# Antibody Fv designs against small nuclear ribonucleoprotein E

The target is small nuclear ribonucleoprotein E: MSGRVQKVMIPPINFIFKLLQQHTPVSIWLFEQTDIRLQGQIRGFDEFMNIVLDDAVQVDAKNNKRELGRILLKGDNITLIQAI

The starting Fv, numbered sequentially along its heavy (H:) and light (L:) chains, is: VH: QVQLVQSGAEVKKPGASVKVSCKASGYTFTDSLIHWVRQAPGQGLEWVGWINIKDGETFYAQKFRGRVTMTRDTSISTAYMELSRLRSDDTAVYYCARKDLPATILIIDYWGRGTLVTVSS VL: QAVLTQPPSVSGAPGQRVTISCTGSSSNIEASGLVHWYQQLPGTAPKLLIYGNNFRFSGVPDRFSGSKSGTSASLAITGLQAEDEADYYCQSGDKSIKARVFGGGTQLTVL

In silico complex, binder last:
């Protein structure tokens, strides 16, 4: 991510809880798969930031979309959760 | 309504293996993780690991890696934990417990009654 | 040895208030931000009591409450009753060892 602010952070637990309560759509950035983003709504989470994402869609660098439904994301694989 | 029914007590010798079963009912089995937690006699709770029922992915506590295998059979709504190369300090009650994935905070909410595994020479 | 520290025992008379502490560290209670509490009656499996620091699980009376501050958490029981006599465990996640961690348990006696 050249020329942009690039600080990959897992947000505080209160921020995640707020996104969940408000049903805010998110884009989730993954460590070892930087060529895709996962978009959807956070359904649930735990103390390791393992996240259940509802209505999940995989979006690649060319904006191709693949619907994934409800998925579990391991917290160790998540670099950033961005409200959209 | 949610029920986790575990297999019966086992007595094993050091060096053997044990496989404990955990049959789930009253919910959508594939929408869960199954955690395994053990409790040595007179001791507290110790987390062993979990299995994601939908895809079979596992995560084990470091202490048990190389000796534990968690599997499931979705056709009979049953999870399994196998612990190999048993030692006397593996004597414990082994609990299976559900983490319900549709829940808002993903928590361990329902527990089986436990399976006593005794390892003695 | 348990990663989270609880007093081995506490006691109280019927109708009194007791608290059970759960002391962790920056790598567990503080980092994960979530503490759960389980009740284990004699001869039974643990049951979820409090989750997400301060939410009561279904069927848990409101005389049970939880709180969290920094690296520590607390379970409070008011209006103590004989049926509250049990072992109580706190649980969190520890990010440095990547494991769920439990307290050593607290035996509550109702005198």
């Amino acid at each position: 991510m050249s020329g942009r602010v690039q600080k990959v952070m897992i947000p505080p637990i209160n921020f995640i809880f707020k996104l969940l309560q408000q049903h805010t759509p998110v884009s989730i950035w993954l460590f070892e798969q930087t060529d895709i983003r996962l978009q959807g709504q956070i359904r649930g989470f735990d103390e390791f930031m393992n996240i259940v994402l509802d209505d999940a869609v995989q979006v690649d660098a060319k904006n191709n979309k693949r619907e994934l439904g409800r998925i579990l994301l391991k917290g160790d694989n998540i670099t950033l959760i961005q409200a959209i | 309504q949610v029920q986790l029914v575990q297999s019966g007590a086992e007595v094993k010798k050091p060096g053997a293996s044990v496989k404990v079963s955990c049959k789930a009912s009253g919910y959508t089995f594939t929408d869960s993780l199954i955690h395994w937690v053990r409790q040595a006699p007179g001791q507290g709770l110790e987390w062993v690991g979990w299995i994601n029922i939908k895809d079979g992915e596992t995560f084990y506590a470091q202490k048990f890696r190389g000796r534990v295998t968690m599997t499931r059979d979705t056709s009979i709504s049953t999870a399994y934990m196998e612990l190999s190369r048993l030692r006397s300090d593996d004597t414990a009650v082994y609990y299976c417990a559900r983490k319900d994935l549709p829940a808002t905070i993903l928590i361990i909410d329902y527990w089986g009654r436990g399976t006593l595994v005794t390892v003695s020479s | 040895q348990a990663v989270l520290t609880q007093p081995p025992s506490v006691s109280g008379a019927p109708g009194q208030r007791v608290t059970i502490s759960c002391t962790g560290s920056s790598s567990n209670i503080e980092a994960s931000g979530l503490v759960h509490w389980y009740q284990q009656l004699p001869g039974t499996a643990p049951k979820l009591l409090i989750y997400g620091n301060n939410f009561r699980f279904s069927g848990v009376p409101d005389r049970f409450s939880g709180s969290k501050s920094g690296t520590s958490a607390s379970l409070a029981i008011t209006g103590l009753q004989a049926e509250d006599e049990a072992d109580y465990y706190c649980q969190s996640g520890d990010k440095s060892i990547k494991a769920r961690v439990f307290g050593g348990g607290t035996q509550l006696t109702v005198l």

All structures and binding effects here are computed by a model rather than measured.

## H:Glu57→Arg

With H:Glu57→Arg in CDR-H2, predicted affinity decreases relative to the starting design, which remains the baseline. The glutamate forms a salt bridge with target Lys74. The arginine design cannot be placed reliably, but repulsion between two positive side chains is a plausible cause.

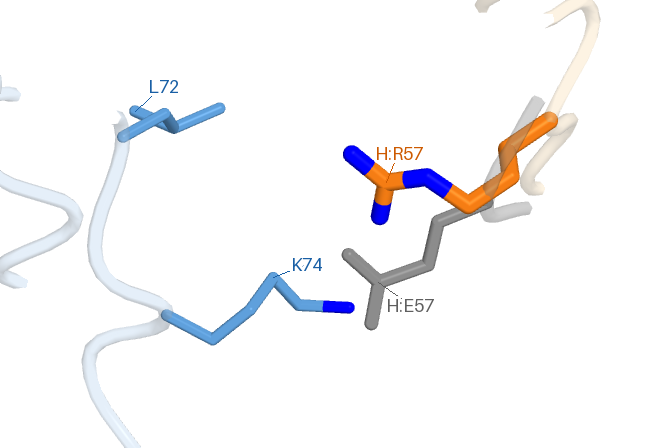
H:Glu57→Arg beside target Leu72 and Lys74, with the old side chain gray, the new one orange and target residues blue. In every panel, a dashed line is a polar contact in that particular model; the discussion ignores those that don't recur across predictions.

## L:Arg100→Tyr

The CDR-L3 swap L:Arg100→Tyr is predicted to strengthen binding greatly, and this design becomes the baseline. Arginine forms salt bridges with target Asp46 and Glu47 and rests against Phe48. Tyrosine lies against all three and hydrogen-bonds to Asp46 and Asn50, suggesting that a ring with a hydroxyl fits this acidic patch better than a flexible positive side chain.

Elsewhere, the H:Thr58 backbone gains a hydrogen bond to target Lys74, H:Phe59 meets Phe48, and H:Lys99 adds a salt bridge to Glu47.

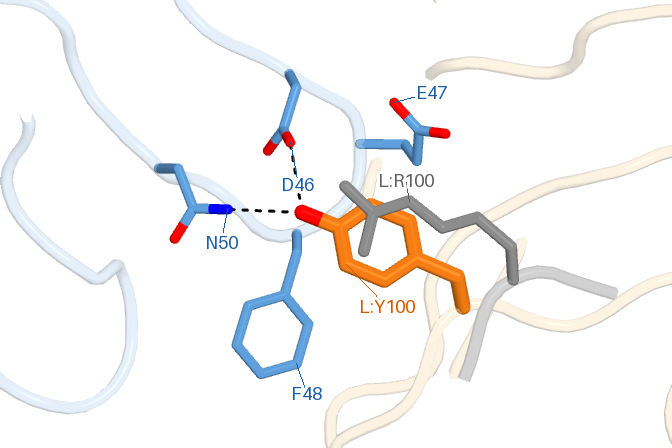
L:Arg100→Tyr with target Asp46, Glu47, Phe48 and Asn50.

## H:Glu57→Asn

H:Glu57→Asn leaves predicted affinity essentially unchanged and is not kept. Asparagine gives up the salt bridge to target Lys74 and finds no lasting contact of its own. The bridge therefore seems dispensable in this baseline, and the earlier arginine penalty more likely reflects added positive charge or bulk.

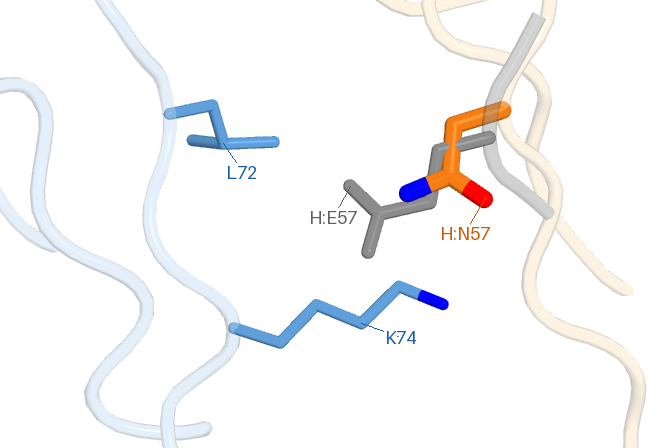
H:Glu57→Asn near target Leu72 and Lys74.

## L:Gly93→Asp

The design carrying L:Gly93→Asp in CDR-L3 scores far below the baseline. Glycine only grazes target Glu47, and the model gives no dependable arrangement for the variant. A carboxylate so near Glu47 probably brings repulsion, and perhaps crowding.

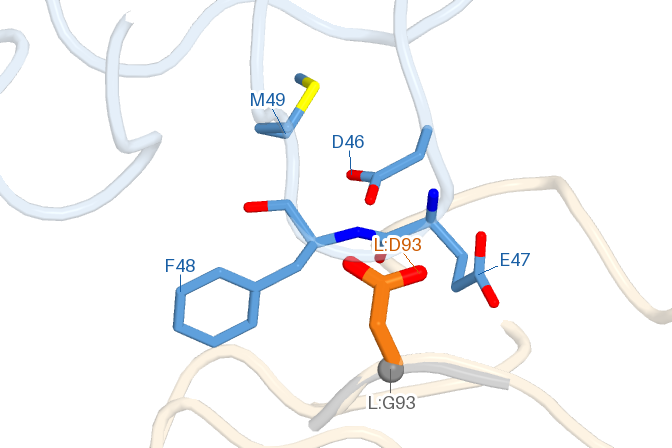
L:Gly93→Asp laid onto the earlier design's pose, with target Asp46, Glu47, Phe48 and Met49.

## H:Leu106→Pro

With H:Leu106→Pro in CDR-H3, the modelled interface deteriorates sharply. Leucine sits against target Gly44, Phe45, Asp46 and Val52 and shares a backbone hydrogen bond with Phe45. The variant's geometry is uncertain, but proline lacks an amide hydrogen and restricts the main chain, so it could disrupt both pairing and packing.

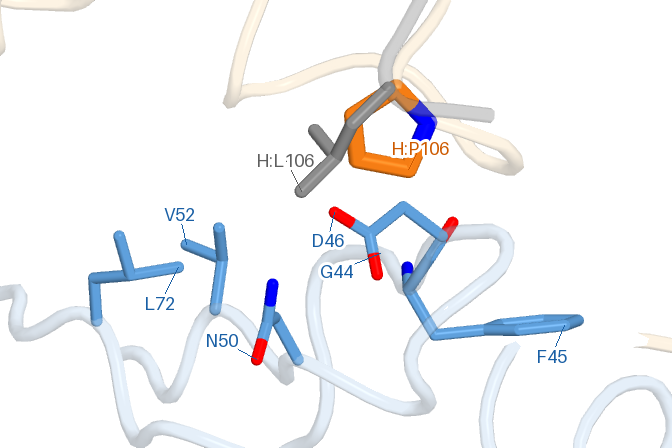
H:Leu106→Pro among target Gly44, Phe45, Asp46 and Val52.

## H:Leu106→Met and L:Ser32→Asn

Together, H:Leu106→Met and the CDR-L1 swap L:Ser32→Asn are predicted to weaken binding. Methionine keeps leucine's contacts and also reaches target Asn50 and Leu72. Asparagine trades serine's packing against target Glu47 for glancing contact with Pro11, Pro12, Ile13 and Glu47.

Although L:Lys98 gains a salt bridge to target Asp76, H:Trp50 loses its packing against Leu72 and Lys74, and H:Thr58 loses its hydrogen bond. These losses may outweigh the gains, but neither swap can be blamed alone.

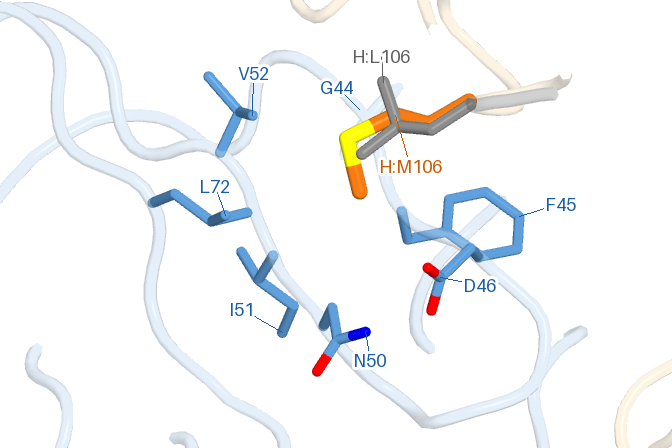
H:Leu106→Met with target residues including Phe45, Asn50, Val52 and Leu72.

## H:Leu33→Ile

Predicted affinity decreases with H:Leu33→Ile in CDR-H1. Both isomers contact target Leu72, but the hydrogen bond from H:Thr58 to target Lys74 disappears. Branching closer to the backbone may nudge the neighbouring loop.

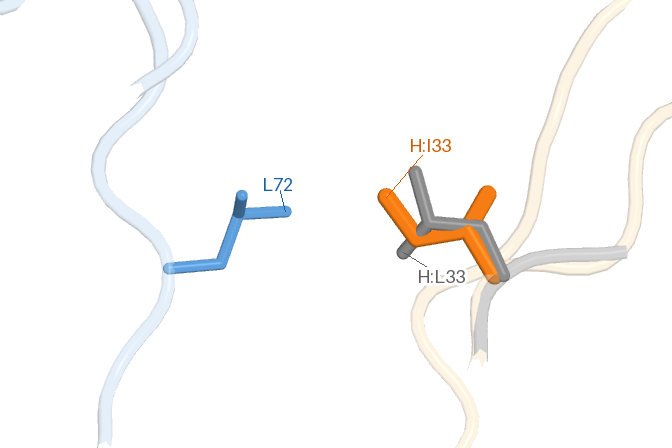
H:Leu33→Ile beside target Leu72.

## L:Asp94→Tyr

L:Asp94→Tyr in CDR-L3 is predicted to weaken binding greatly. Aspartate makes only marginal contact with target Phe48, and the tyrosine design has no trustworthy placement, so the contacts do not explain the drop.

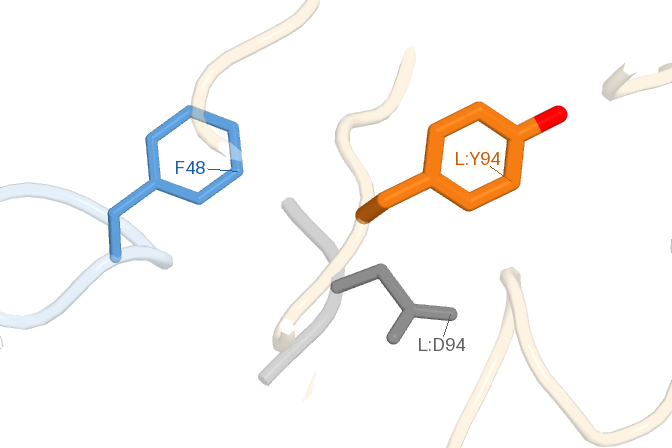
L:Asp94→Tyr near target Phe48.

## L:Ala99→Val

The CDR-L3 design L:Ala99→Val scores far below the baseline. Either side chain just brushes target Phe48. L:Lys98 gains a salt bridge to target Asp76 while H:Lys99 loses its bridge to Glu47. This hints at a loop shift, without clearly accounting for so large a penalty.

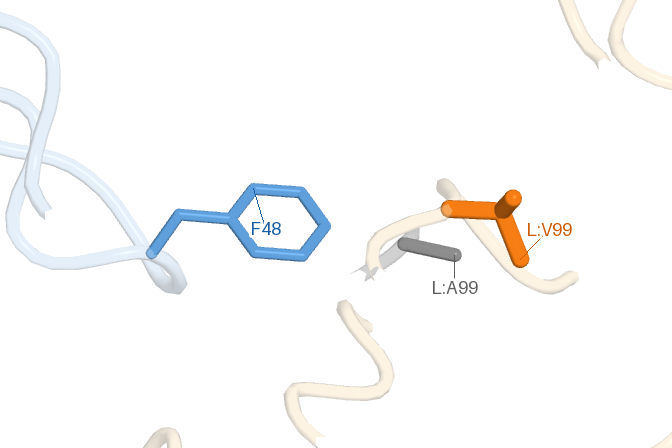
L:Ala99→Val next to target Phe48.

## H:Trp50→Arg and L:Ser32→Asn

When H:Trp50→Arg in CDR-H2 accompanies L:Ser32→Asn, the modelled interface deteriorates severely. Tryptophan lies against target Leu72 and Lys74, whereas arginine scarcely reaches Lys74. L:Asn32 exchanges serine's Glu47 contact for packing against target Pro12 and Ile13 and a hydrogen bond to the Ile13 backbone.

Other light-chain contacts appear, but the heavy-chain contacts that arrived with L:Tyr100 vanish. Replacing an aromatic face with positive charge near Lys74 is a plausible cost, though the asparagine may contribute too.

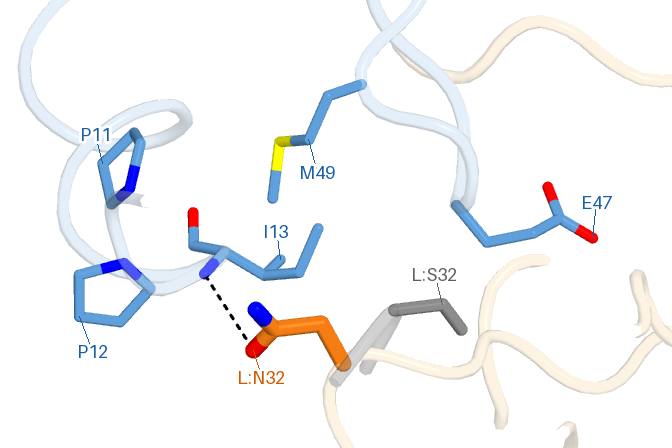
L:Ser32→Asn with target Pro11, Pro12, Ile13, Glu47 and Met49.

## H:Phe59→Ile

With H:Phe59→Ile in CDR-H2, predicted affinity decreases. Phenylalanine meets target Phe48, while isoleucine leans on Lys74 instead. The H:Thr58 hydrogen bond goes, as does the contact of L:Leu34 with target Ile13. Packing between the two rings may help seat the Fv.

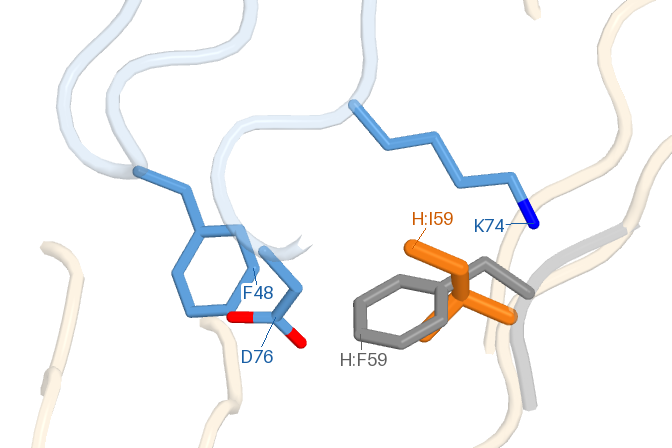
H:Phe59→Ile with target Phe48, Lys74 and Asp76.

## H:Leu101→Met

H:Leu101→Met in CDR-H3 scores about level with the baseline and is not carried forward. Both side chains rest on target Val52, which apparently accepts either hydrophobic shape. New polar contacts from L:Ser32 and L:Lys98 bring no clear predicted benefit.

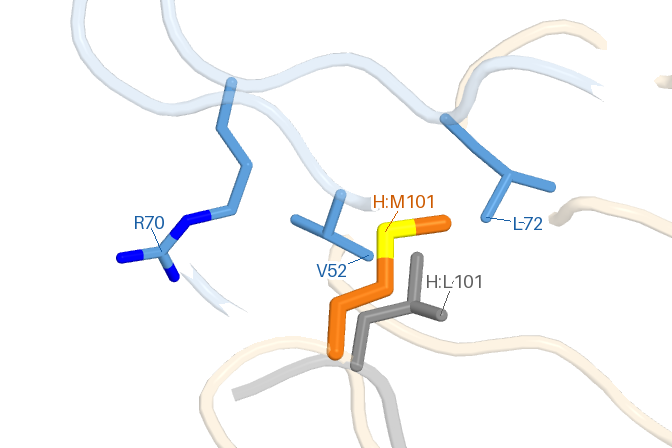
H:Leu101→Met near target Val52, Arg70 and Leu72.

## H:Thr104→Glu and L:Gly93→Ala

With H:Thr104→Glu in CDR-H3 and L:Gly93→Ala, the modelled interface improves, and both swaps join the baseline. Glutamate preserves threonine's packing against target Leu20 and its backbone hydrogen bond with Phe45. Alanine settles against target Glu47 and Phe48, where glycine offers little contact. L:Ser32 and L:Lys95 also gain hydrogen bonds to the backbone of that target loop.

The added methyl group may fill a small gap, but neither swap is tested alone, so the credit belongs to the pair.

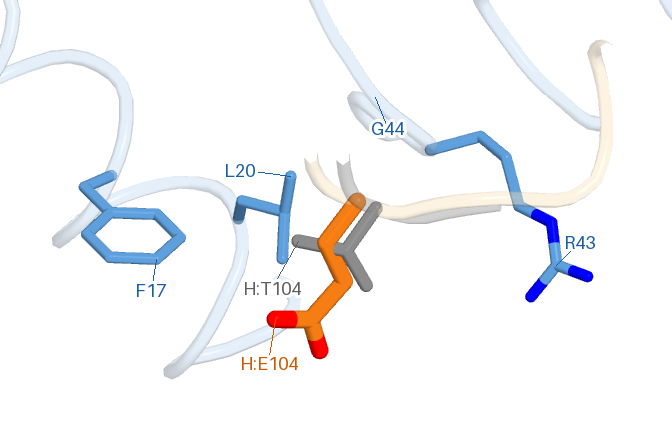
H:Thr104→Glu with target Phe17, Leu20, Arg43 and Gly44.

## H:Pro102→Asn

Predicted affinity increases with H:Pro102→Asn in CDR-H3, making this design the baseline. In the preceding baseline, proline only skims target Arg43 and Arg70. Asparagine hydrogen-bonds to Arg70, and the match between an amide acceptor and an arginine donor probably explains the gain.

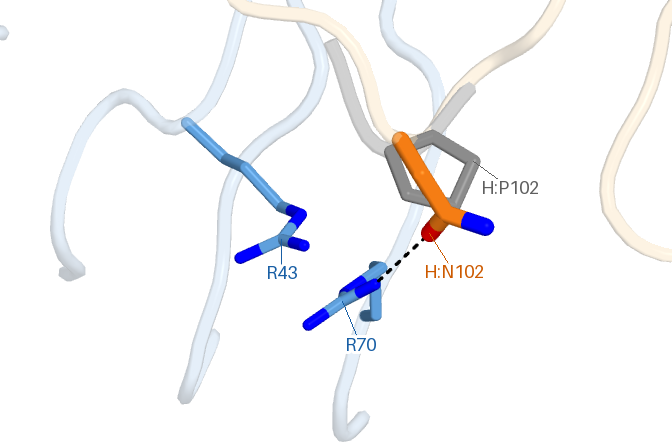
H:Pro102→Asn beside target Arg43 and Arg70.

## L:Ala93→Ser

L:Ala93→Ser makes no appreciable difference to predicted binding, so alanine stays. Serine retains the packing against target Glu47 and Phe48 and hydrogen-bonds to the Glu47 backbone, while L:Ser32 loses its own bond there. H:Ile105 also meets target Phe17. The changes appear to balance, suggesting that either small side chain fits.

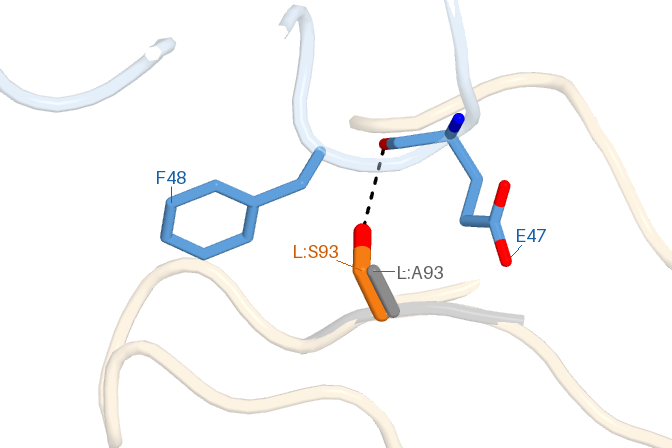
L:Ala93→Ser with target Glu47 and Phe48.

## H:Leu106→His and L:Ala93→Arg

Combining H:Leu106→His with L:Ala93→Arg is predicted to weaken binding greatly. Leucine and alanine both fit against the target stretch from Gly44 to Phe48, and their replacements cannot be positioned with confidence. Histidine may be too polar or arginine too large, but the two effects cannot be separated.

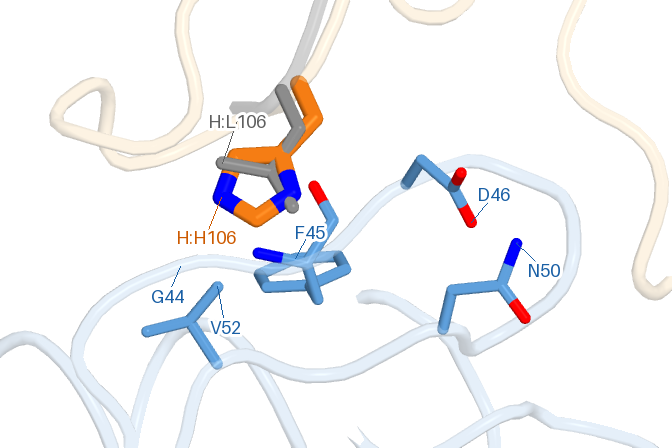
H:Leu106→His among target Gly44, Phe45, Asp46, Asn50 and Val52.

## The final design and what the target favors

The best design carries L:Arg100→Tyr, H:Thr104→Glu, L:Gly93→Ala and H:Pro102→Asn. It scores far above the start, and its interface is predicted with confidence.

Its sequence is: VH: QVQLVQSGAEVKKPGASVKVSCKASGYTFTDSLIHWVRQAPGQGLEWVGWINIKDGETFYAQKFRGRVTMTRDTSISTAYMELSRLRSDDTAVYYCARKDLNAEILIIDYWGRGTLVTVSS VL: QAVLTQPPSVSGAPGQRVTISCTGSSSNIEASGLVHWYQQLPGTAPKLLIYGNNFRFSGVPDRFSGSKSGTSASLAITGLQAEDEADYYCQSADKSIKAYVFGGGTQLTVL

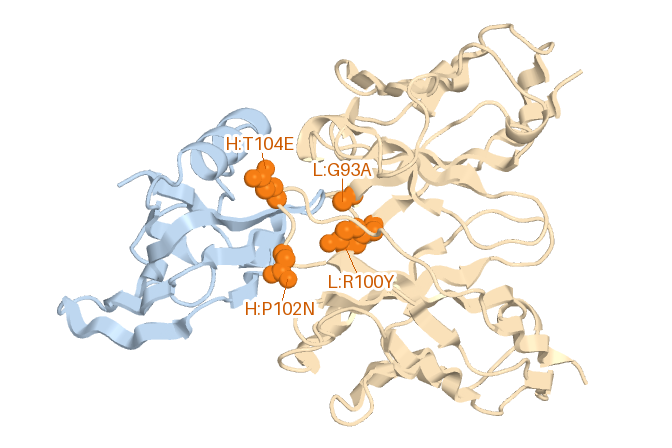
The final complex, with the target pale blue, the binder pale orange and side chains that differ from the start as orange spheres.

The predictions favor close packing and hydrogen bonding around target Phe45 through Phe48. Tyrosine at L:100 gives the largest gain, with H:Lys99 supplying positive charge for Asp46 and Glu47. Leucine at H:106 and glutamate at H:104 pair with the Phe45 backbone, while phenylalanine at H:59 and a small alanine or serine at L:93 meet Phe48.

Around this core, the model favors H:Leu33 and H:Trp50 against target Leu72, leucine or methionine at H:101 against Val52, and asparagine at H:102 for Arg70.

The predictions argue against arginine at H:57, proline at H:106, aspartate at L:93, tyrosine at L:94, and the β-branched swaps at H:33, H:59 and L:99. Arginine at H:50 or L:93, methionine or histidine at H:106, and asparagine at L:32 also look unfavorable, though that evidence comes only from paired swaps.